The target is Exosporium protein C from Paenibacillaceae, possibly a single domain of it.

Target sequence: MAVLIEHVINVPTPITNGAAIDIPQTPAGQGIALVRVTIPAQYPVNRVQLDATVGLQGIAGIPRVLFRVFRDGTEIYYGLQGIETGLETFSLTSFIAADINVAPGVHDYVLSVEKLGAATQARVIGPIVFTALATA

Starting minibinder: SAAERRLRAVFDFADAFELHYREAKRGGRDIAPILKNLIRNLVRIADPDSPEGRALAEAAAFIERNERRLEELARELEREFEGVLRVVRERRRQ

Modelled complex:
């Protein structure tokens, strides 16, 4: 039987016109959401499922957006989403990441964005939902 | 209110921005572009008429002033390098 350790949700306050985050050129990156998970010592065998949904807008060219998830500064997941400025200028990107047998203690998970291609431009326009579900 | 929502958004995004910056710094990554990006993005999020909005605008202005100076220096270094390349090419012809 699975044990619920913790379910954490971060939904940065949406601001019409105010949540437009320019997506920087790799490798600089920009963190956009944070969840904090505490793993009790009694559950050394565990799972942390991370879910993210991010609204994007292509501004120039054909951007490729690189999503990264870090646990305590260590990259545990990456994903690429292509967007463009024509027919597919808006994207609502969702993904699932997993972290397994996370050590006891407090851990910070950060979702970040960066773009590939120096001549392209893209933005995070919202929504942003970032969650962690820890189970054993 | 809209002002309260902007302030909350600043807090929400600032935490993620700072943690990403702090972890990048600990990992030895070049932090200058990360700091430029976070300040510029927070300026867009914050209420420009708030104390935090004015502080962010000052930081962005500081970046703008220094970025021009750095670009000028980079162009000078490029000119010096082209001079070196010219000398090297002259030596090859001999």
């Amino acid at each position: 039987m699975a044990v619920l350790i913790e379910h954490v949700i971060n939904v940065p306050t949406p601001i019409t016109n105010g949540a437009a985050i320019d997506i920087p050129q790799t490798p600089a990156g920009q963190g956009i959401a944070l969840v904090r998970v505490t793993i009790p010592a009694q559950y050394p065998v565990n799972r942390v499922q991370l879910d993210a949904t991010v609204g994007l807008q292509g501004i120039a060219g054909i951007p490729r957006v690189l999503f990264r998830v870090f646990r305590d500064g260590t990259e545990i997941y990456y994903g690429l989403q292509g967007i463009e400025t024509g027919l597919e200028t808006f994207s609502l990107t969702s993904f699932i990441a997993a972290d397994i047998n996370v050590a006891p203690g407090v851990h910070d998970y950060v979702l970040s964005v960066e773009k590939l291609g120096a001549a392209t431009q893209a933005r995070v326009i919202g929504p942003i939902v970032f969650t962690a579900l820890a189970t054993a | 209110s809209a002002a309260e929502r902007r302030l909350r958004a600043v807090f929400d995004f600032a935490d993620a921005f700072e943690l990403h910056y702090r972890e990048a710094k600990r990992g030895g990554r070049d932090i200058a572009p990360i700091l430029k990006n976070l300040i510029r993005n927070l300026v867009r999020i914050a209420d420009p008429d708030s104390p935090e909005g004015r502080a962010l605008a000052e930081a962005a202005a500081f970046i703008e002033r220094n970025e021009r100076r750095l670009e000028e220096l980079a162009r000078e270094l490029e000119r010096e390098f082209e001079g070196v390349l010219r000398v090297v090419r002259e030596r090859r012809r001999q």

Every structure and outcome here is a computed prediction, with no experiment behind it.

Q: In the binder's first helix, His20 rests against target Gly29, Gln30 and Gly31 and hydrogen-bonds to the Gly31 backbone. Is H20V predicted to harm or help the complex?

A: Harm it. The variant has no reliable docked position and is dropped. Valine is probably too short to cover this stretch, and its side chain cannot hydrogen-bond.

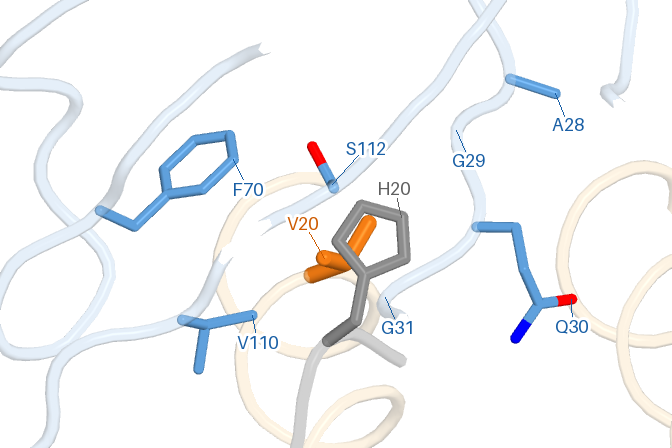
H20V near target Gly29, Gln30 and Gly31, with the old side chain gray, the new one orange and target residues blue. Only one of the repeated predictions is pictured each time, with dashes for its possible hydrogen bonds; the text follows the consensus of the predictions, so the two can differ.

Q: Pro33, in the binder's second helix, lies against target Ala28. Does P33F weaken or strengthen the predicted association?

A: It weakens it, leaving the binding arrangement uncertain. A large aromatic ring may not fit where compact proline meets the target loop.

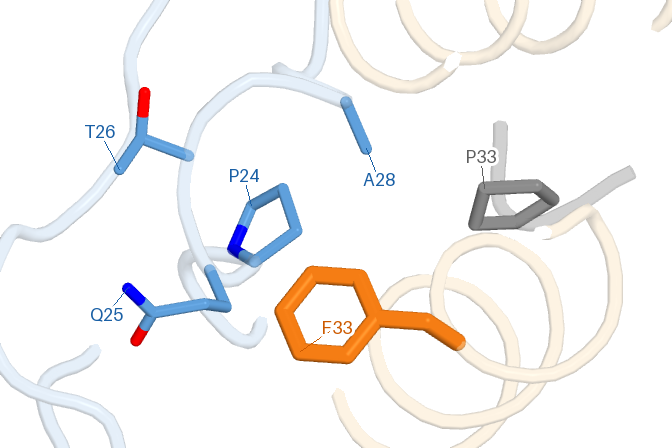
P33F overlaid on the earlier design's pose, near target Pro24 and Ala28.

Q: Phe13, in the binder's first helix, nestles among target Pro12, Ile21, Ile32 and Ile128. Can the F13Y variant be expected to out-bind the starting design?

A: Yes, and the mutation is kept. Tyrosine touches Pro12, Ile21 and Ile128 and trades Ile32 for Ile15. Its hydroxyl shows no hydrogen bond to the target, so the gain may come from how the ring sits in this nonpolar patch.

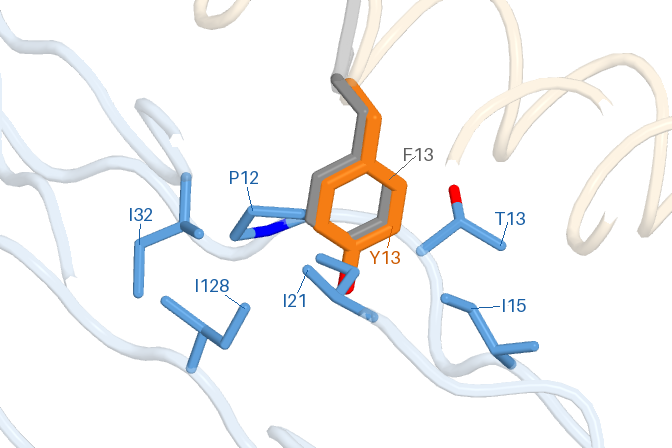
F13Y among target Pro12, Ile15, Ile21, Ile32 and Ile128.

Q: Ile45, in the binder's second helix, only grazes target Ile15 and Ile21. Is I45D harmful or helpful to the modelled complex?

A: Very harmful, with no dependable placement on the target. Though the original contact is light, a charge beside these isoleucines is probably costly, and aspartate may also unsettle the helix.

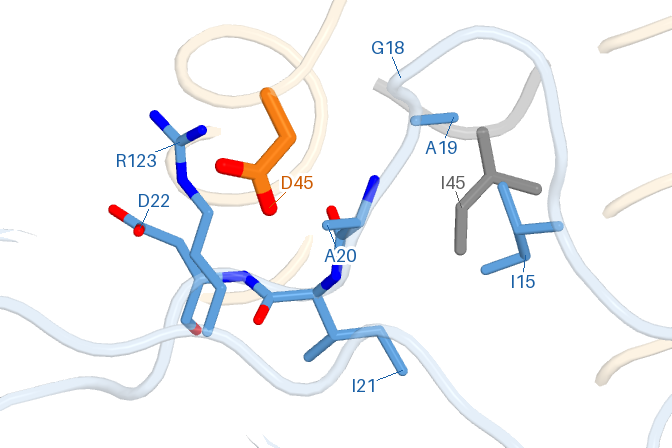
I45D overlaid on the earlier design's pose, near target Ile15 and Ile21.

Q: Binder Pro33 still sits against target Ala28. Does P33R weaken or strengthen the computed association?

A: It weakens it greatly, and again no trustworthy arrangement emerges. Since both aromatic and charged replacements lose, proline's small size or its shaping of the backbone likely matters.

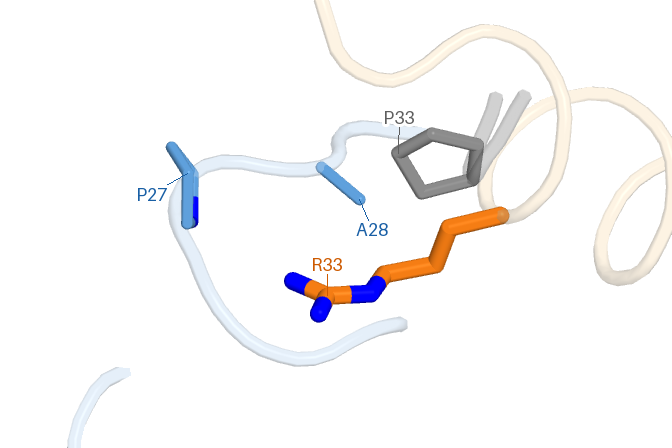
P33R beside target Pro27 and Ala28.

Q: Binder Tyr13 contacts target Pro12, Ile15, Ile21 and Ile128. Can the Y13E variant out-bind the best design so far in the prediction?

A: No, it falls far short and cannot be docked with confidence. Glutamate removes the ring and brings a charge to a greasy patch that seems to suit either phenylalanine or tyrosine.

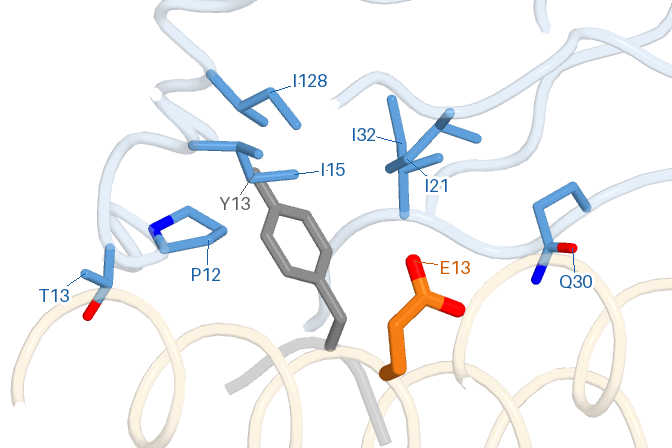
Y13E overlaid on the earlier design's pose, among target Pro12, Ile15, Ile21 and Ile128.

Q: Glu23, in the binder's first helix, touches target Asp72 and Gly73, hydrogen-bonds to the Gly73 backbone and lies near the negative charges of Asp72 and Asp108. Is E23M predicted to be harmful or helpful?

A: Helpful, so it joins F13Y. Methionine gives up the hydrogen bond but keeps both contacts and adds packing against Asp108 and Val110. Relief of charge repulsion and a flexible nonpolar fit probably both contribute.

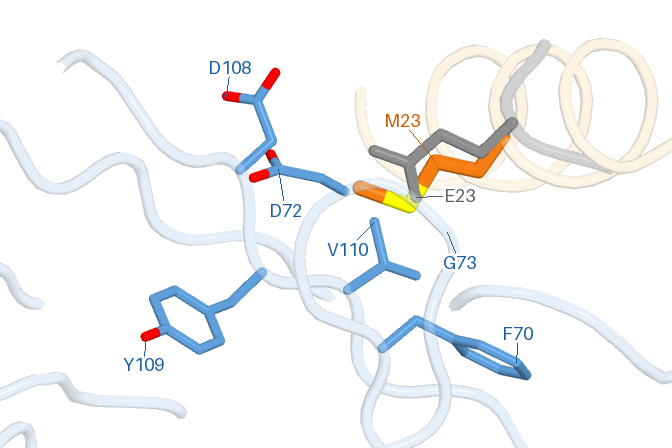
E23M near target Asp72, Gly73, Asp108 and Val110.

Q: Arg29, in the loop between these binder helices, hydrogen-bonds to the backbones of target Pro27 and Ala28 but sits near the likewise positive Arg68. Does R29M weaken or strengthen the predicted association?

A: It weakens it, so arginine stays. Methionine merely brushes Pro27 and Ala28, and binder Asn37 loses its hydrogen bond to the target's Gly29 backbone. These bonds appear to be worth more than removing the repulsion.

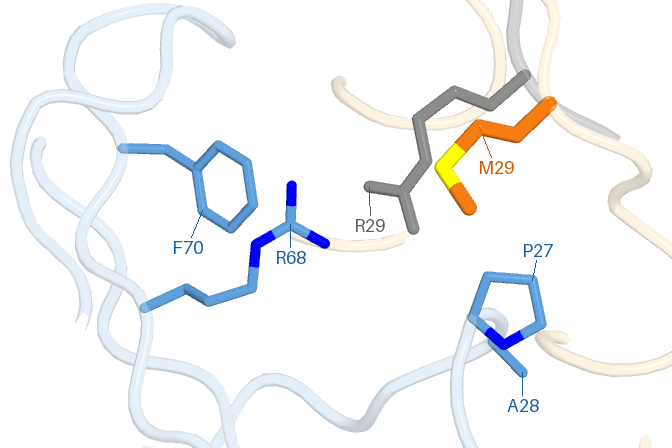
R29M near target Pro27, Ala28 and Arg68.

Q: Leu38, in the binder's second helix, hydrogen-bonds to target Gln30 through its own backbone. Can the L38N variant be expected to out-bind the best design so far?

A: Yes, and it is carried forward. Asparagine bonds to Gln30 through its side chain, and binder Arg5 gains a contact with target Thr13. An amide is plausibly a better partner than leucine for glutamine's polar tip.

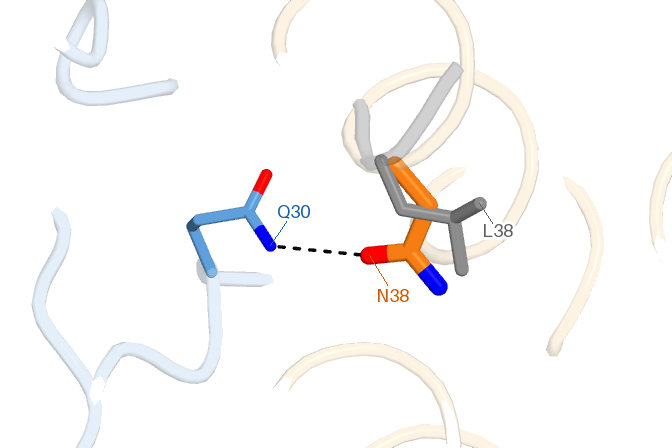
L38N beside target Gln30.

Q: Arg44, in the binder's second helix, hydrogen-bonds to the backbone of target Ala20, close to the positive Arg123. Is R44A harmful or helpful to the computed complex?

A: Neither; it is roughly neutral, and arginine is retained. Alanine just skims target Ala19 and Ala20. The lost bond and the relieved repulsion may cancel, or both may matter little.

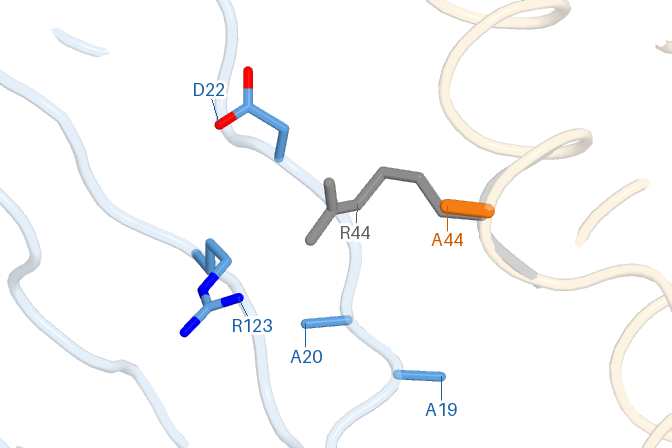
R44A near target Ala19, Ala20 and Arg123.

Q: Ala9, in the binder's first helix, fits against target Thr13 and Ile15. Does A9K weaken or strengthen the modelled association?

A: It weakens it, and alanine remains. Lysine touches the same residues, but binder Arg8 loses contact with Thr13. The long, charged side chain may crowd a close approach.

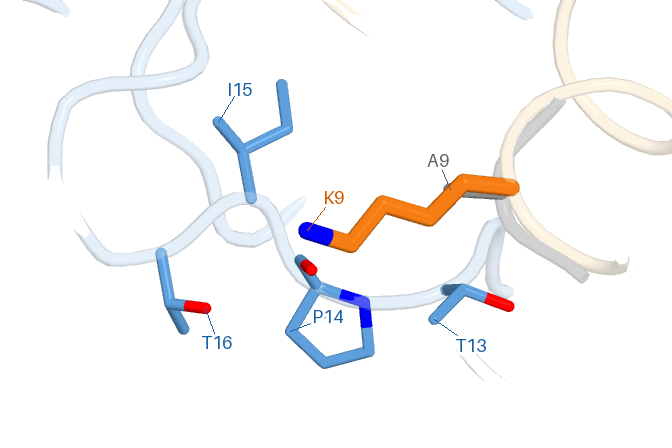
A9K beside target Thr13 and Ile15.

Q: Ile34, in the binder's second helix, leans on target Ala28. Can the I34Q variant out-bind the best design so far in the prediction?

A: No, it falls well short. Glutamine makes only faint contact with target Ala28 and Gly29, and binder Arg29 loses its hydrogen bonds to Pro27 and Ala28. New contacts from binder Arg5 and His20 do not compensate. Isoleucine's nonpolar bulk may hold this corner in position.

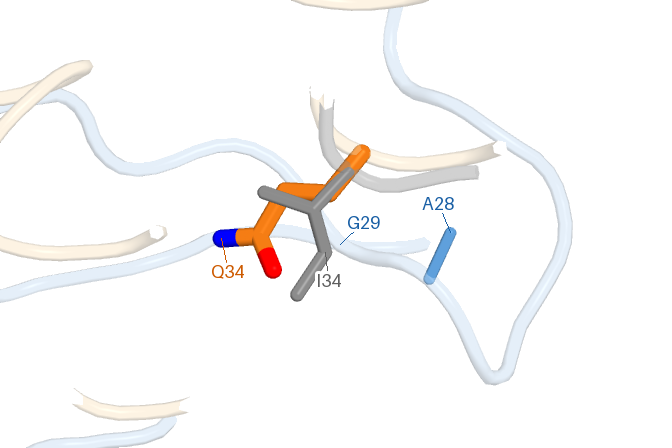
I34Q beside target Ala28 and Gly29.

Q: Val43, in the binder's second helix, makes no lasting contact with the target. Is V43L predicted to harm or help the complex?

A: Help it greatly, and the mutation is adopted. Leucine has no stable target contact either, so the contacts do not explain the gain. It favors helices more than valine does and might improve the binder's internal packing.

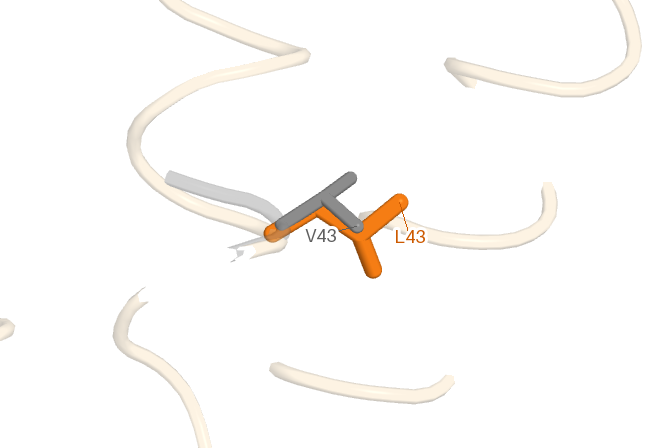
V43L, with no target residue near enough to be drawn.

Q: Binder Met23 lies against target Asp72, Gly73, Asp108 and Val110. Does M23Y weaken or strengthen the predicted association?

A: It weakens it, so methionine stays. Tyrosine adds a hydrogen bond to Asp108 but loses Val110. Like the original glutamate, it bonds to the target without packing on that valine, which suggests that nonpolar fit counts for more here.

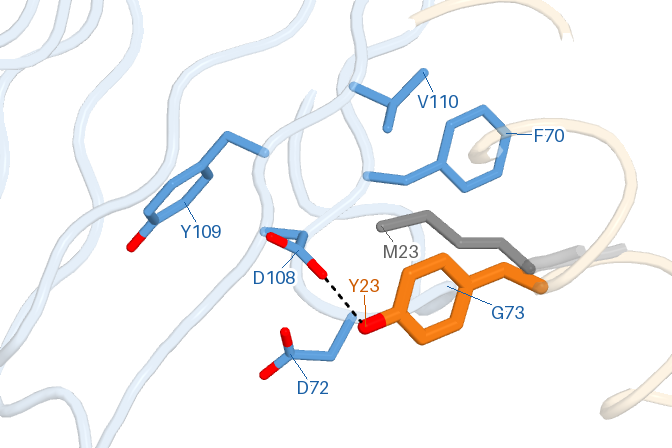
M23Y near target Asp72, Gly73, Asp108 and Val110.

Q: Asn41, in the binder's second helix, touches target Ile21 and Asp22 and hydrogen-bonds to both Gln30 and the Asp22 backbone. Can the N41S variant be expected to out-bind the best design so far?

A: No, it falls short. Serine keeps only the Ile21 contact and seems too short to bridge the two partners. Binder Asn37 takes over both bonds but releases target Gly29, while binder Arg29 loses its bond to Ala28.

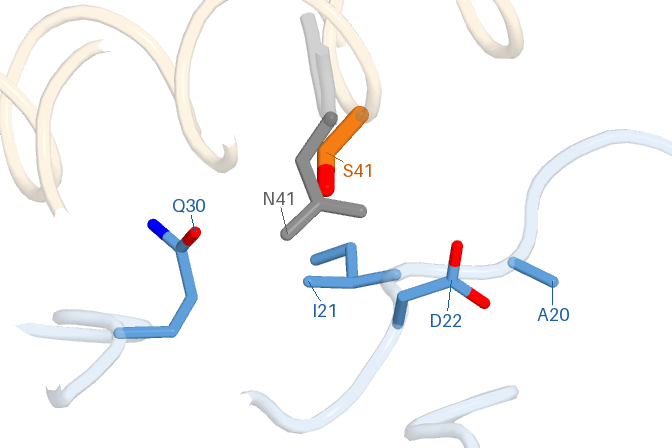
N41S near target Ile21, Asp22 and Gln30.

Q: Binder Ile34 still rests on target Ala28. Is I34N harmful or helpful to the modelled complex?

A: Very harmful, and it is dropped. Asparagine hydrogen-bonds to the Ala28 backbone, and binder Arg5 and His20 gain contacts, but binder Arg29 again loses both its bonds to the target loop. With both amides faring badly, the position appears to need nonpolar packing.

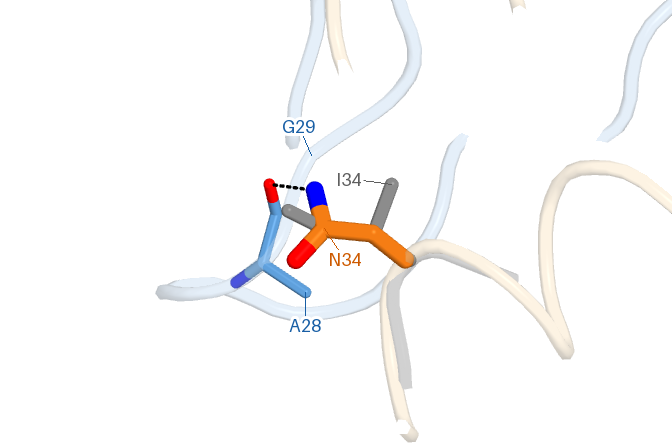
I34N beside target Ala28 and Gly29.

The best design overall carries F13Y, E23M, L38N and V43L. Its predicted binding is far better than the starting design's, and its interface is modelled with confidence.

Final sequence: SAAERRLRAVFDYADAFELHYRMAKRGGRDIAPILKNNIRNLLRIADPDSPEGRALAEAAAFIERNERRLEELARELEREFEGVLRVVRERRRQ

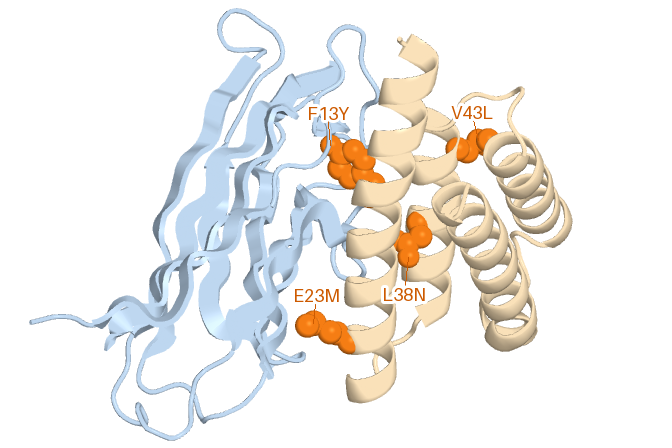
The final complex, with the target pale blue, the binder pale orange and side chains that differ from the start as orange spheres.

Against this target, the predictions favor a binder whose first helix offers an aromatic ring at position 13, preferably tyrosine, to the patch around target Pro12, Ile21 and Ile128. They also favor a small residue at binder position 9, histidine at 20 and flexible, uncharged methionine at 23, reaching target Val110. Binder Asp12, Ala16, Phe17 and Leu19 contribute contacts too, though none was varied.

Along the binder's loop and second helix, the predictions favor Pro33 and nonpolar Ile34 against target Ala28, with Arg29 bonding to the backbone there. Asparagines at binder positions 38 and 41 suit target Gln30. Position 44 accepts arginine or alanine, and leucine is strongly preferred to valine at 43, away from the interface.

The mutations to avoid, on these predictions, put acids at binder positions 13 or 45, long or bulky side chains at 9 or 33, or amides at 34, or remove the hydrogen-bonding groups at 20, 29 or 41. A new hydrogen bond at 23 or 34 does not appear to repay the packing it displaces.